The target was a DUF6894 domain-containing protein from Rhizobiaceae.

Target sequence: MARYYFNLHDGEDIPDTIGSEHDDIASVREEAVESIAERLRGRLLEKQDVSAWLMNVTNDAGLTVLVVSFSASVQIIPDTPSRSH

Starting nanobody, numbered sequentially along the chain: QVQLVESGGALVQPGGSLRLSCAASGFTSSLNNMRWYRQAPGKEREWVAAINLRSGGKTYEDSVKGRFTISRDDARNTVYLQMNSLKPEDTAVYYCAAADKPGFFRELTEEDYDHWGQGTQVTVSS

This is the structural model for those sequences.
């Protein structure tokens, strides 16, 4: 069981000052992906694109153990001047 | 729906140990996160420990870290709080709470927890 810190960069640095304890790297990966996905969902609901979010997960010694990156965009195709087929 | 029932609260001497249980029943497959909270007389309710039921990630409030351990038994739909080296300051009613919302401690607030138990009293005194 070791402690990991899930630090986010979404244009700003958002450090994780609390962290969470995990038995293995697989559970760390799952939590990192889940965490960034929930933040991404909220941002896209505000009709804003997300480019190159980075989550840098560190151990107690401050060493990076995994990195997750996300980006997403929504493109609405204009209906004018489109004509029927 | 989901029902949570705490058990294991008791009177113990300082330095003693207790194990609290939080048994979940109903539509438990939708639960993603569980927490223990506590409320001492005259104080606001405060979080104690949390577990992400999907990843297994655990986090603890600073004053209990190293003394308390949260764990789970998926076969019994039960989450435990092992409390060691108990102090008079740990005296409180302990509640378990569960959330359908995914994420872990940094993304969830008390208001995100939709399901609460009725509480179990822990008293630490000589």
């Amino acid at each position: 069981m070791a402690r990991y810190y899930f630090n986010l960069h979404d244009g700003e640095d958002i450090p994780d000052t609390i962290g969470s304890e995990h038995d293995d790297i697989a559970s760390v990966r799952e939590e990192a992906v889940e965490s960034i996905a929930e933040r991404l969902r909220g941002r896209l609901l505000e009709k804003q694109d997300v480019s190159a979010w980075l989550m840098n997960v560190t151990n107690d010694a401050g060493l990076t153990v995994l990195v997750v990156s996300f980006s997403a965009s929504v493109q609405i195709i204009p209906d004018t001047p489109s004509r029927s087929h | 729906q989901v029902q949570l029932v705490e058990s294991g609260g008791a009177l113990v001497q300082p330095g003693g140990s207790l194990r609290l249980s939080c048994a979940a029943s109903g539509f438990t497959s939708s639960l993603n996160n569980m927490r223990w909270y506590r409320q001492a007389p005259g104080k606001e309710r405060e979080w104690v420990a949390a577990i992400n039921l999907r990843s297994g990630g655990k986090t603890y409030e600073d004053s209990v870290k190293g003394r308390f351990t949260i764990s789970r038994d998926d076969a019994r739909n039960t989450v435990y709080l092992q409390m060691n080296s108990l102090k008079p300051e740990d005296t409180a009613v302990y509640y378990c709470a569960a959330a359908d919302k995914p994420g872990f401690f940094r993304e969830l607030t008390e208001e995100d927890y939709d399901h609460w138990g009725q509480g179990t009293q822990v008293t630490v005194s000589s």

Every structure and binding outcome here is a prediction, with no experimental measurement behind it.

In the first round, the predicted effect of K58R and F104H on binding was positive. The binder's Arg58 kept the lysine's backbone hydrogen bond with target Glu21, and added a salt bridge to Asp23 and contact with Met1. Binder Phe104 had only rested against target Ser20 and Glu31. Histidine, a ring that can also hydrogen-bond, lay against Phe6 and Glu31 and bonded to Asp16 and Glu31. Both swaps plausibly suited these acidic surroundings, although binder Arg106 lost its salt bridge to target Asp16. The variant became the baseline, the design on which further swaps were made.

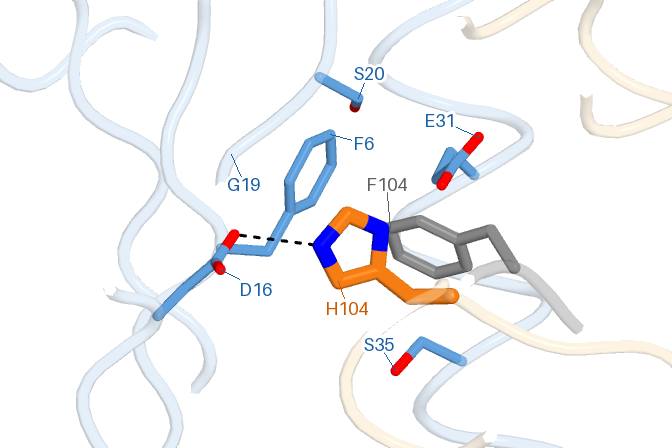
The F104H swap, with the old side chain in gray, the new one in orange, and target residues including Phe6, Asp16 and Glu31 in blue. These views use one predicted model apiece and draw its polar contacts as dashes; the text counts only contacts that most of the models share.

Grafting R58K and G103Y onto the baseline in round two loosened its modelled grip. Lysine kept the backbone bond to target Glu21 but lost the salt bridge to Asp23. Tyr103, for all its bulk, only grazed the target, as glycine had, and the binder's neighboring His104 lost its hydrogen bond to target Asp16. Either swap could have been responsible, and neither was kept.

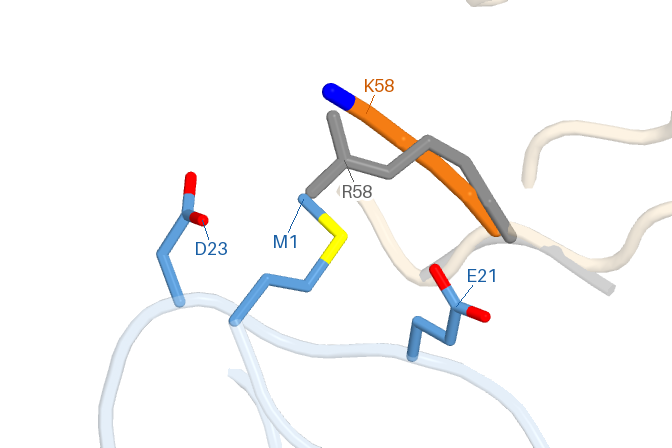
R58K beside target Met1, Glu21 and Asp23.

Round three put N32R and G103K in the binder: likely a poorer binder than the baseline. Positive charge might seem a natural match for an acidic surface, but Arg32 found no lasting partner and Lys103 only brushed target Glu38. Binder Arg106 regained its salt bridge to target Asp16, while His104 lost its hold on target Phe6 and Asp16. The baseline stayed.

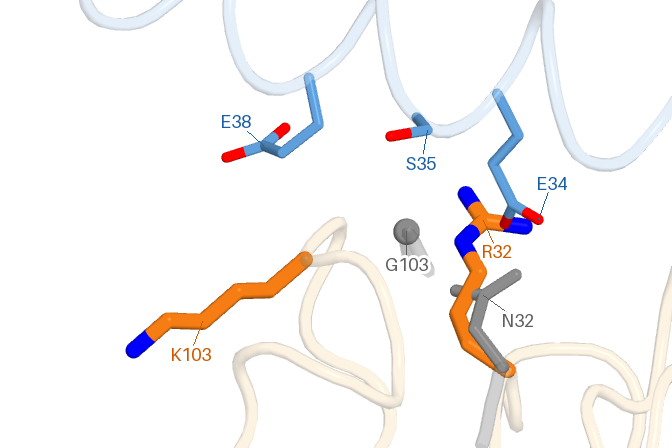
N32R and G103K with target Glu34, Ser35 and Glu38.

The H104Q and R106F variant of round four was expected to bind less tightly than the baseline. Glutamine still lay against target Phe6 and Glu31, but without histidine's hydrogen bonds to Asp16 and Glu31. Binder Phe106 leaned on target Asp16 and Ile18, giving up arginine's bond to the Phe6 backbone. Packing apparently did not make up for the lost polar contacts, and the pair was dropped.

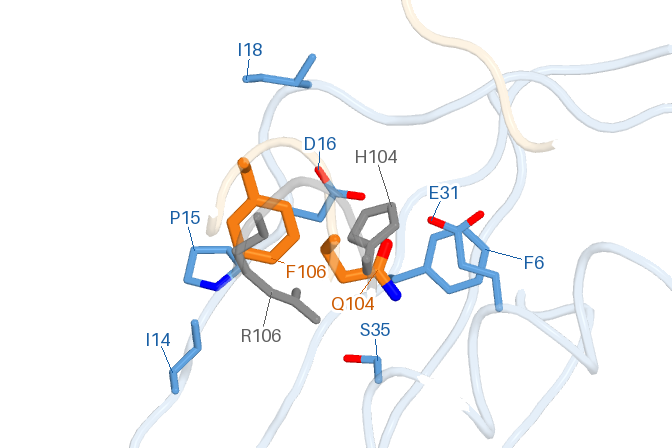
H104Q and R106F among target Phe6, Asp16, Ile18 and Glu31.

As for N32H, S55D and E107L in round five, the binder ended up with far worse predicted binding and no reliable placement on the target. Binder Ser55 had hydrogen-bonded to target Glu31 while touching Glu30, so an aspartate there may have been repelled. Leucine could not reproduce Glu107's side-chain bond to target Ser35, while Asn32 had hardly been involved. All three swaps were discarded.

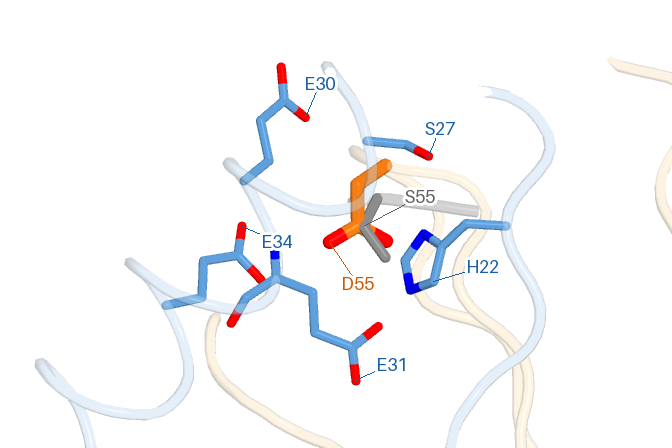
S55D near target Ser27, Glu30 and Glu31.

In round six, computed affinity after G57N, R58L and G103L stood far below the baseline's. No trustworthy complex emerged, so the new contacts were unknown. Leucine at 58 removed the charge that had paired with target Asp23. The two binder glycines had only skimmed the target, but may have allowed loop shapes that larger residues resist. Nothing was carried forward.

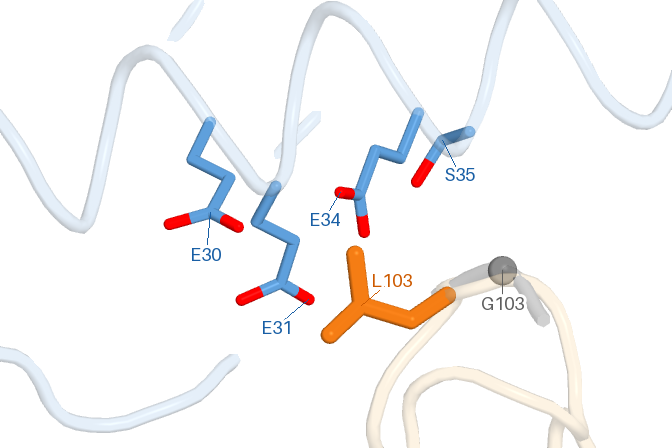
G103L with target Glu31, Glu34 and Ser35.

The predicted effect of G57S and R58T in round seven was strongly negative, again without a dependable pose. Threonine is short and uncharged, a poor substitute for the arginine that had reached target Met1 and Asp23. Serine added a side chain where the binder passed close to target Glu21, His22 and Glu31. Their effects could not be separated, and both were set aside.

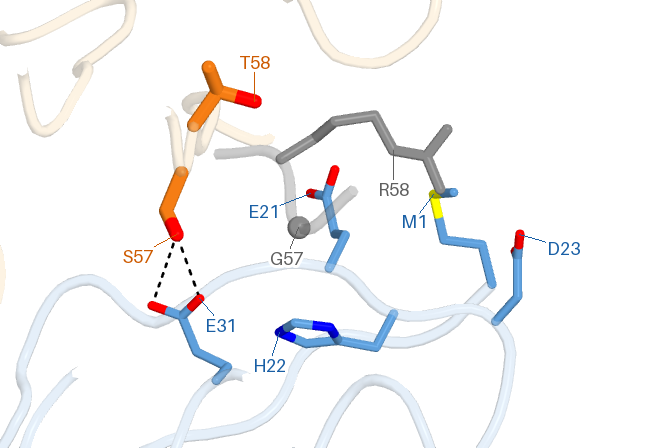
R58T and G57S beside target Met1, Glu21, His22 and Asp23.

Adding R54K and S55D to the baseline in round eight weakened its predicted hold. Binder Arg54 had rested on target Glu34, whereas lysine scarcely reached Glu30. Asp55 replaced serine's hydrogen bond to target Glu31 with a negative charge beside that same acid, a likely source of repulsion. The binder's Asn52 and Thr59 also lost hydrogen bonds. Despite new salt bridges from binder Arg106, the variant was not kept.

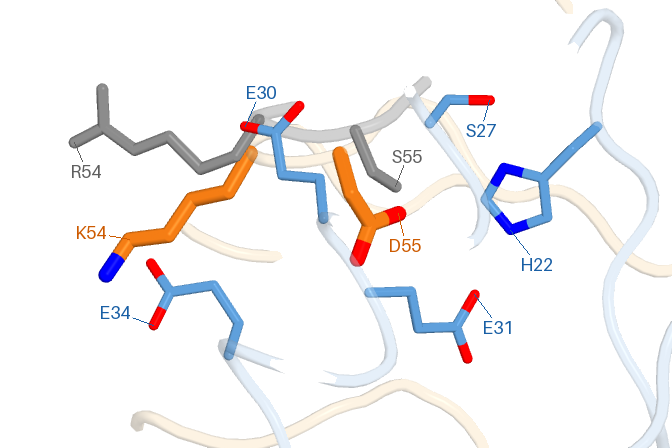
S55D and R54K with target Glu30, Glu31 and Glu34.

Round nine brought N52F, R58K and H104F: likely a much poorer binder, and one with no convincing pose. Two of the swaps undid round one, removing the arginine that paired with target Asp23 and the histidine that bonded to Asp16 and Glu31. The other put a bulky, nonpolar ring where binder Asn52 had hydrogen-bonded to target Glu34. The baseline held.

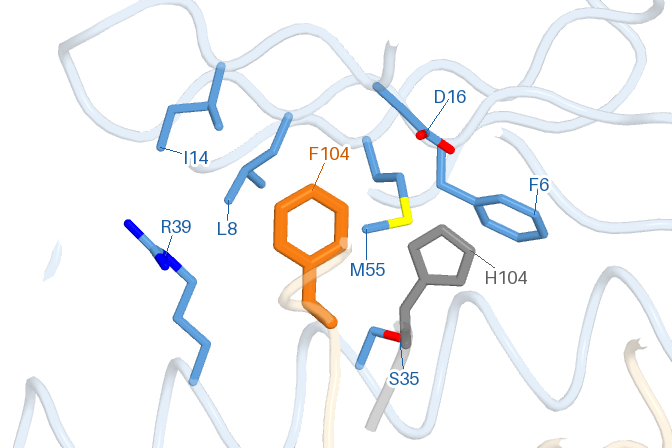
H104F among target Phe6, Leu8, Asp16 and Ser35.

Round ten's N52Y and R106T variant was expected to bind far less tightly than the baseline. It could not be placed with confidence either. Tyrosine may have been too large for the spot where asparagine bonded to target Glu34, and threonine too short to reach the target's Phe6 backbone as arginine had. Both were dropped.

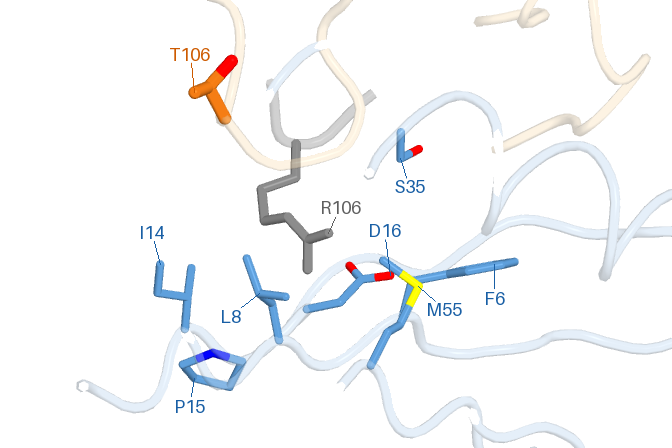
R106T near target Phe6, Ile14, Pro15 and Asp16.

With H104L and E107W in round eleven, the binder ended up binding about as well as before in the prediction. Leu104 stayed against target Phe6 and Glu31 and gained a backbone bond to Ser35, but lost histidine's bonds to the acids. Binder Glu107 had bonded to target Ser35, whereas tryptophan spread across Leu8, Ser35, Arg39 and Met55. New hydrophobic contact may have offset the polar losses. The tie left the baseline in place.

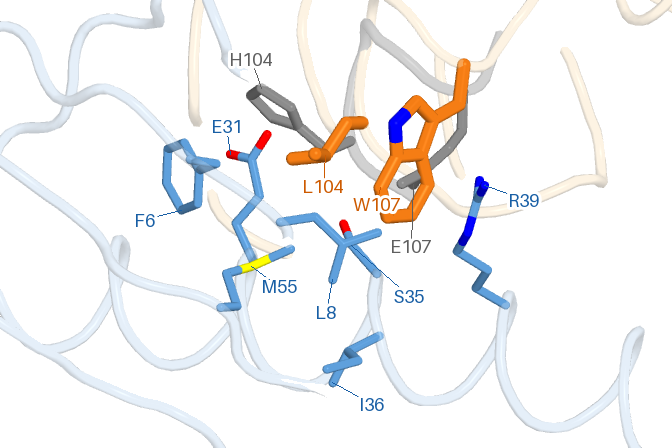
H104L and E107W with target Phe6, Leu8, Ser35, Arg39 and Met55.

In round twelve, predicted affinity after T59L, D100E and H104I stood above the baseline's. Leu59 kept contact with the target's hydrophobic Ile18 but lost threonine's bond to the Gly19 backbone. Binder position 100 had no lasting contact before or after. Ile104 left histidine's site for target Ser35, Glu38 and Arg39, while binder Arg106 settled against target Phe6 and formed a salt bridge with Asp16. That rearrangement may explain the gain, though no single swap could be credited. All three entered the baseline.

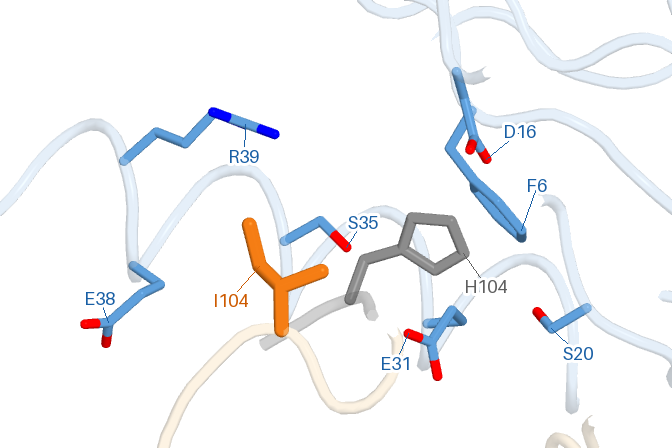
H104I among target Phe6, Asp16, Ser35, Glu38 and Arg39.

The modelled effect of G103R, I104S and R106W in round thirteen was sharply negative. Arg103 found no stable partner, and little Ser104 lost most of isoleucine's packing. Trp106 still touched target Phe6 and Asp16, but a neutral ring could not replace arginine's salt bridges to Asp16 and Glu31. The loop seemed to have lost both fit and charge pairing, and the swaps were discarded.

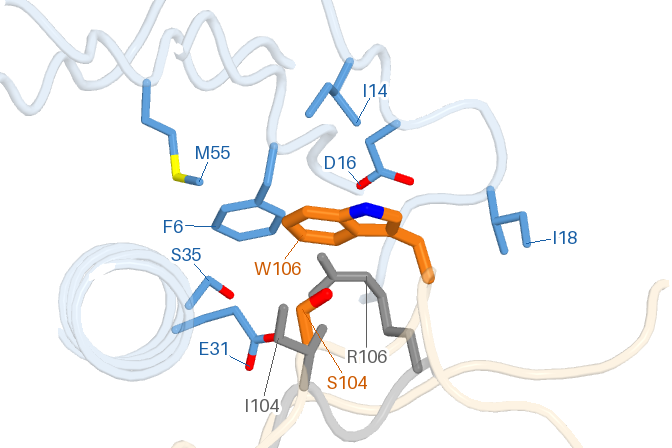
R106W and I104S with target Phe6, Asp16, Glu31 and Ser35.

Grafting S55K, G56S and R106S onto the baseline in round fourteen loosened its predicted grip. Lys55 made salt bridges to target Glu31 and Glu38, and Ser56 bonded to Glu30, but the whole binder shifted. Its Asn52 lost hydrogen bonds to target Glu31 and Glu34, and its Ser106 offered a hydrogen bond to Asp16 in place of arginine's salt bridges. The attractive new contacts apparently cost more than they returned, so the baseline stayed.

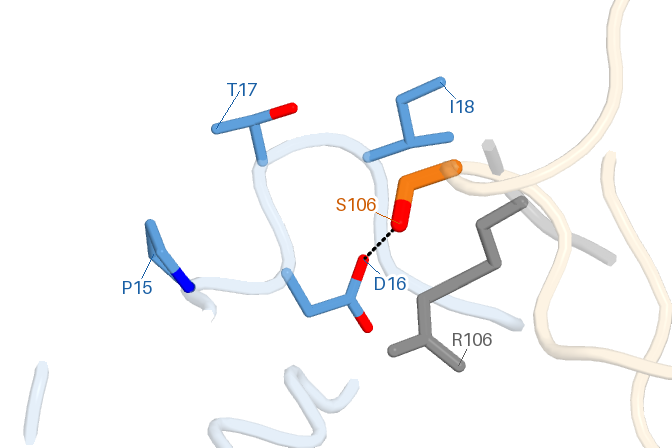
R106S near target Pro15, Asp16 and Ile18, with the old binder laid onto the new pose.

Round fifteen placed I104H and E107Y in the binder: likely a weaker binder than the baseline. Histidine returned to the site by target Phe6 and bonded to Asp16 and Glu31, while binder Arg106 traded its Asp16 salt bridge for bonds to the target backbone. Tyr107 gave up glutamate's salt bridge to target Arg39 and merely brushed Ser35. The lost charge pairs may have outweighed the new hydrogen bonds, and the baseline was unchanged.

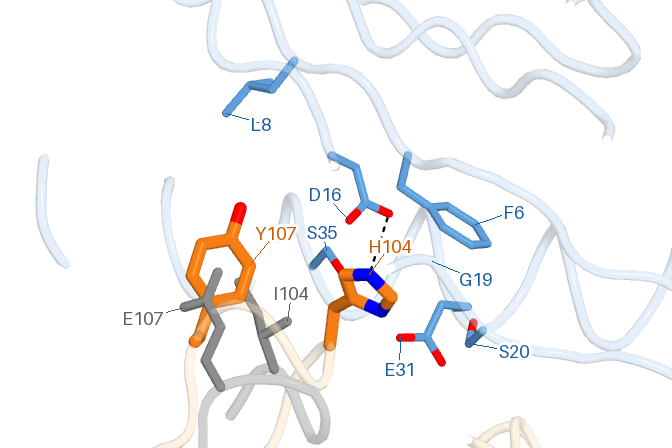
I104H and E107Y with target Phe6, Leu8, Asp16, Glu31 and Ser35.

The R58K, I104F and E110P variant of round sixteen was predicted to bind much less tightly. Lys58 again failed to pair with target Asp23, and Phe104 retained only target Arg39 from isoleucine's contacts. Binder position 110 made no steady contact in either form, so any harm from proline was presumably indirect, perhaps through the shape of the CDR3 loop. None was kept.

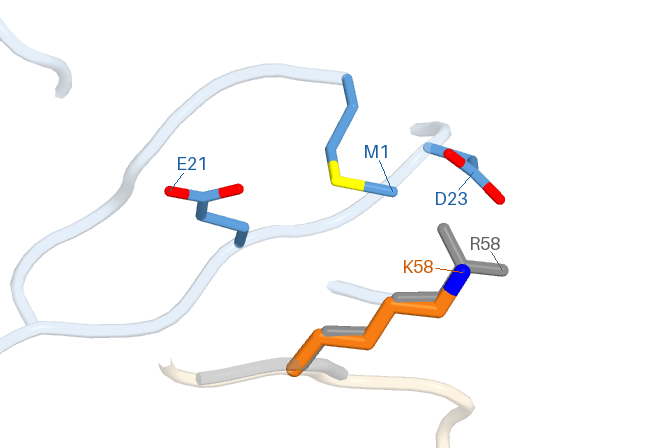
R58K with target Met1, Glu21 and Asp23.

As for S55Y, G57K and G103Y in round seventeen, predicted binding ended up far worse, with no credible pose. Each swap put a large side chain where a tiny one had lain near the target, and the binder lost the Ser55 that had fitted against target Ser27, Glu30 and Glu31. Crowding or distorted loops were plausible causes. The baseline remained.

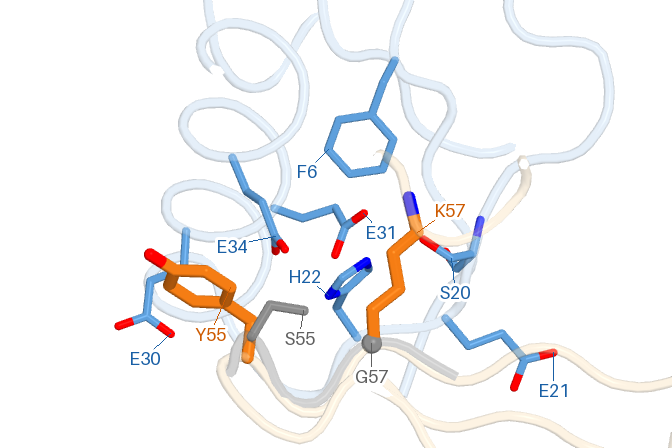
S55Y and G57K near target Glu21, His22, Glu30 and Glu31, with the variant laid onto the earlier design's pose.

In round eighteen, computed affinity after I104H, E107Y and D114N stood above the baseline's. His104 moved from isoleucine's site to nestle by target Phe6, hydrogen-bonding to Asp16, Ser20 and Glu31. Tyr107 lost the salt bridge to target Arg39, but this time lay against Leu8 and Met55 and bonded to the backbone of Phe6 and Leu8, a good use of a ring with a polar tip. Only D114N distinguished this variant from round fifteen's, yet binder position 114 had no steady target contact. Removing its charge may have helped the loop settle, but the contacts did not show how. All three swaps were carried forward.

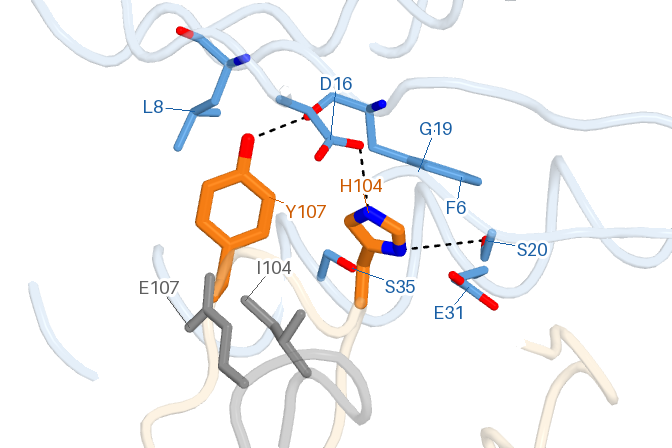
I104H and E107Y among target Phe6, Leu8, Asp16, Ser20 and Glu31.

The predicted effect of R58K, H104F and Y107E in round nineteen was strongly negative. Each restored a starting residue. Lys58 lost the salt bridge to target Asp23, and Phe104 touched target Phe6, Ser35 and Met55 without any of histidine's hydrogen bonds. Glu107 recovered its pairing with target Arg39 but left Leu8 and Met55. Those losses together probably explained the drop, and the swaps were rejected.

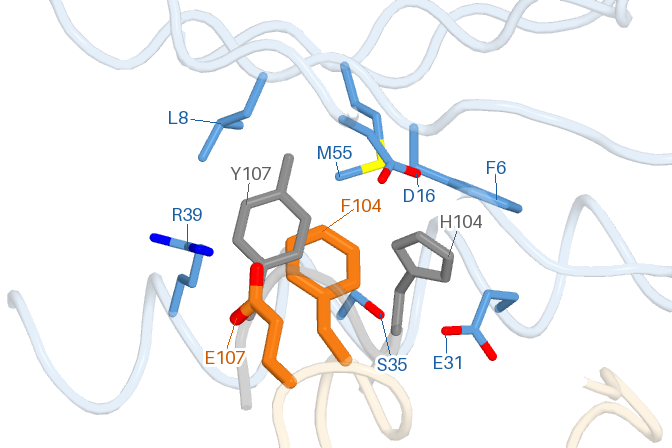
H104F and Y107E with target Phe6, Leu8, Asp16, Arg39 and Met55.

The best design overall came from round eighteen and was predicted to bind far better than the starting nanobody. It carried K58R, T59L, D100E, F104H, E107Y and D114N.

Final sequence: QVQLVESGGALVQPGGSLRLSCAASGFTSSLNNMRWYRQAPGKEREWVAAINLRSGGRLYEDSVKGRFTISRDDARNTVYLQMNSLKPEDTAVYYCAAAEKPGHFRYLTEEDYNHWGQGTQVTVSS

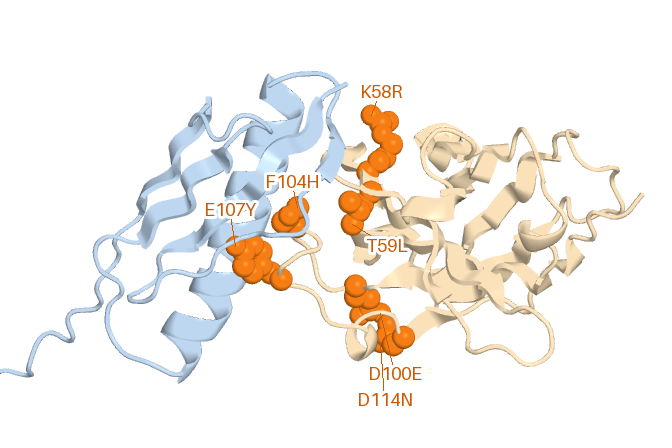
The whole final complex, with the target in pale blue, the binder in pale orange, and side chains that differ from the start as orange spheres.

The predictions favored a binder that met this largely acidic surface with well-placed hydrogen bonds and salt bridges. In CDR2, that meant arginine at 58, pairing with target Asp23 while its backbone bonded to Glu21. It also meant small polar residues, Asn52 and Ser55, facing target Glu34 and Glu31. The binder's Leu59 and Tyr60 added packing against target Ile18 and Glu21.

In CDR3, the favored arrangement had histidine at 104 between target Asp16 and Glu31, arginine at 106 near Asp16, and tyrosine at 107 on the target's hydrophobic Leu8 and Met55. These choices depended on their surroundings. Isoleucine and leucine were also workable at 104 in particular combinations, and the histidine and tyrosine pair came out ahead only alongside the binder's Asn114.

The predictions argued against an acid at binder position 55, bulky rings at 52, replacing either Arg58 or Arg106, and adding side chains at Gly57 or Gly103. Those swaps always came with others, so they are patterns rather than isolated effects. Extra positive charge was not enough on its own: the favored side chains reached a specific partner while leaving the binder seated on its site.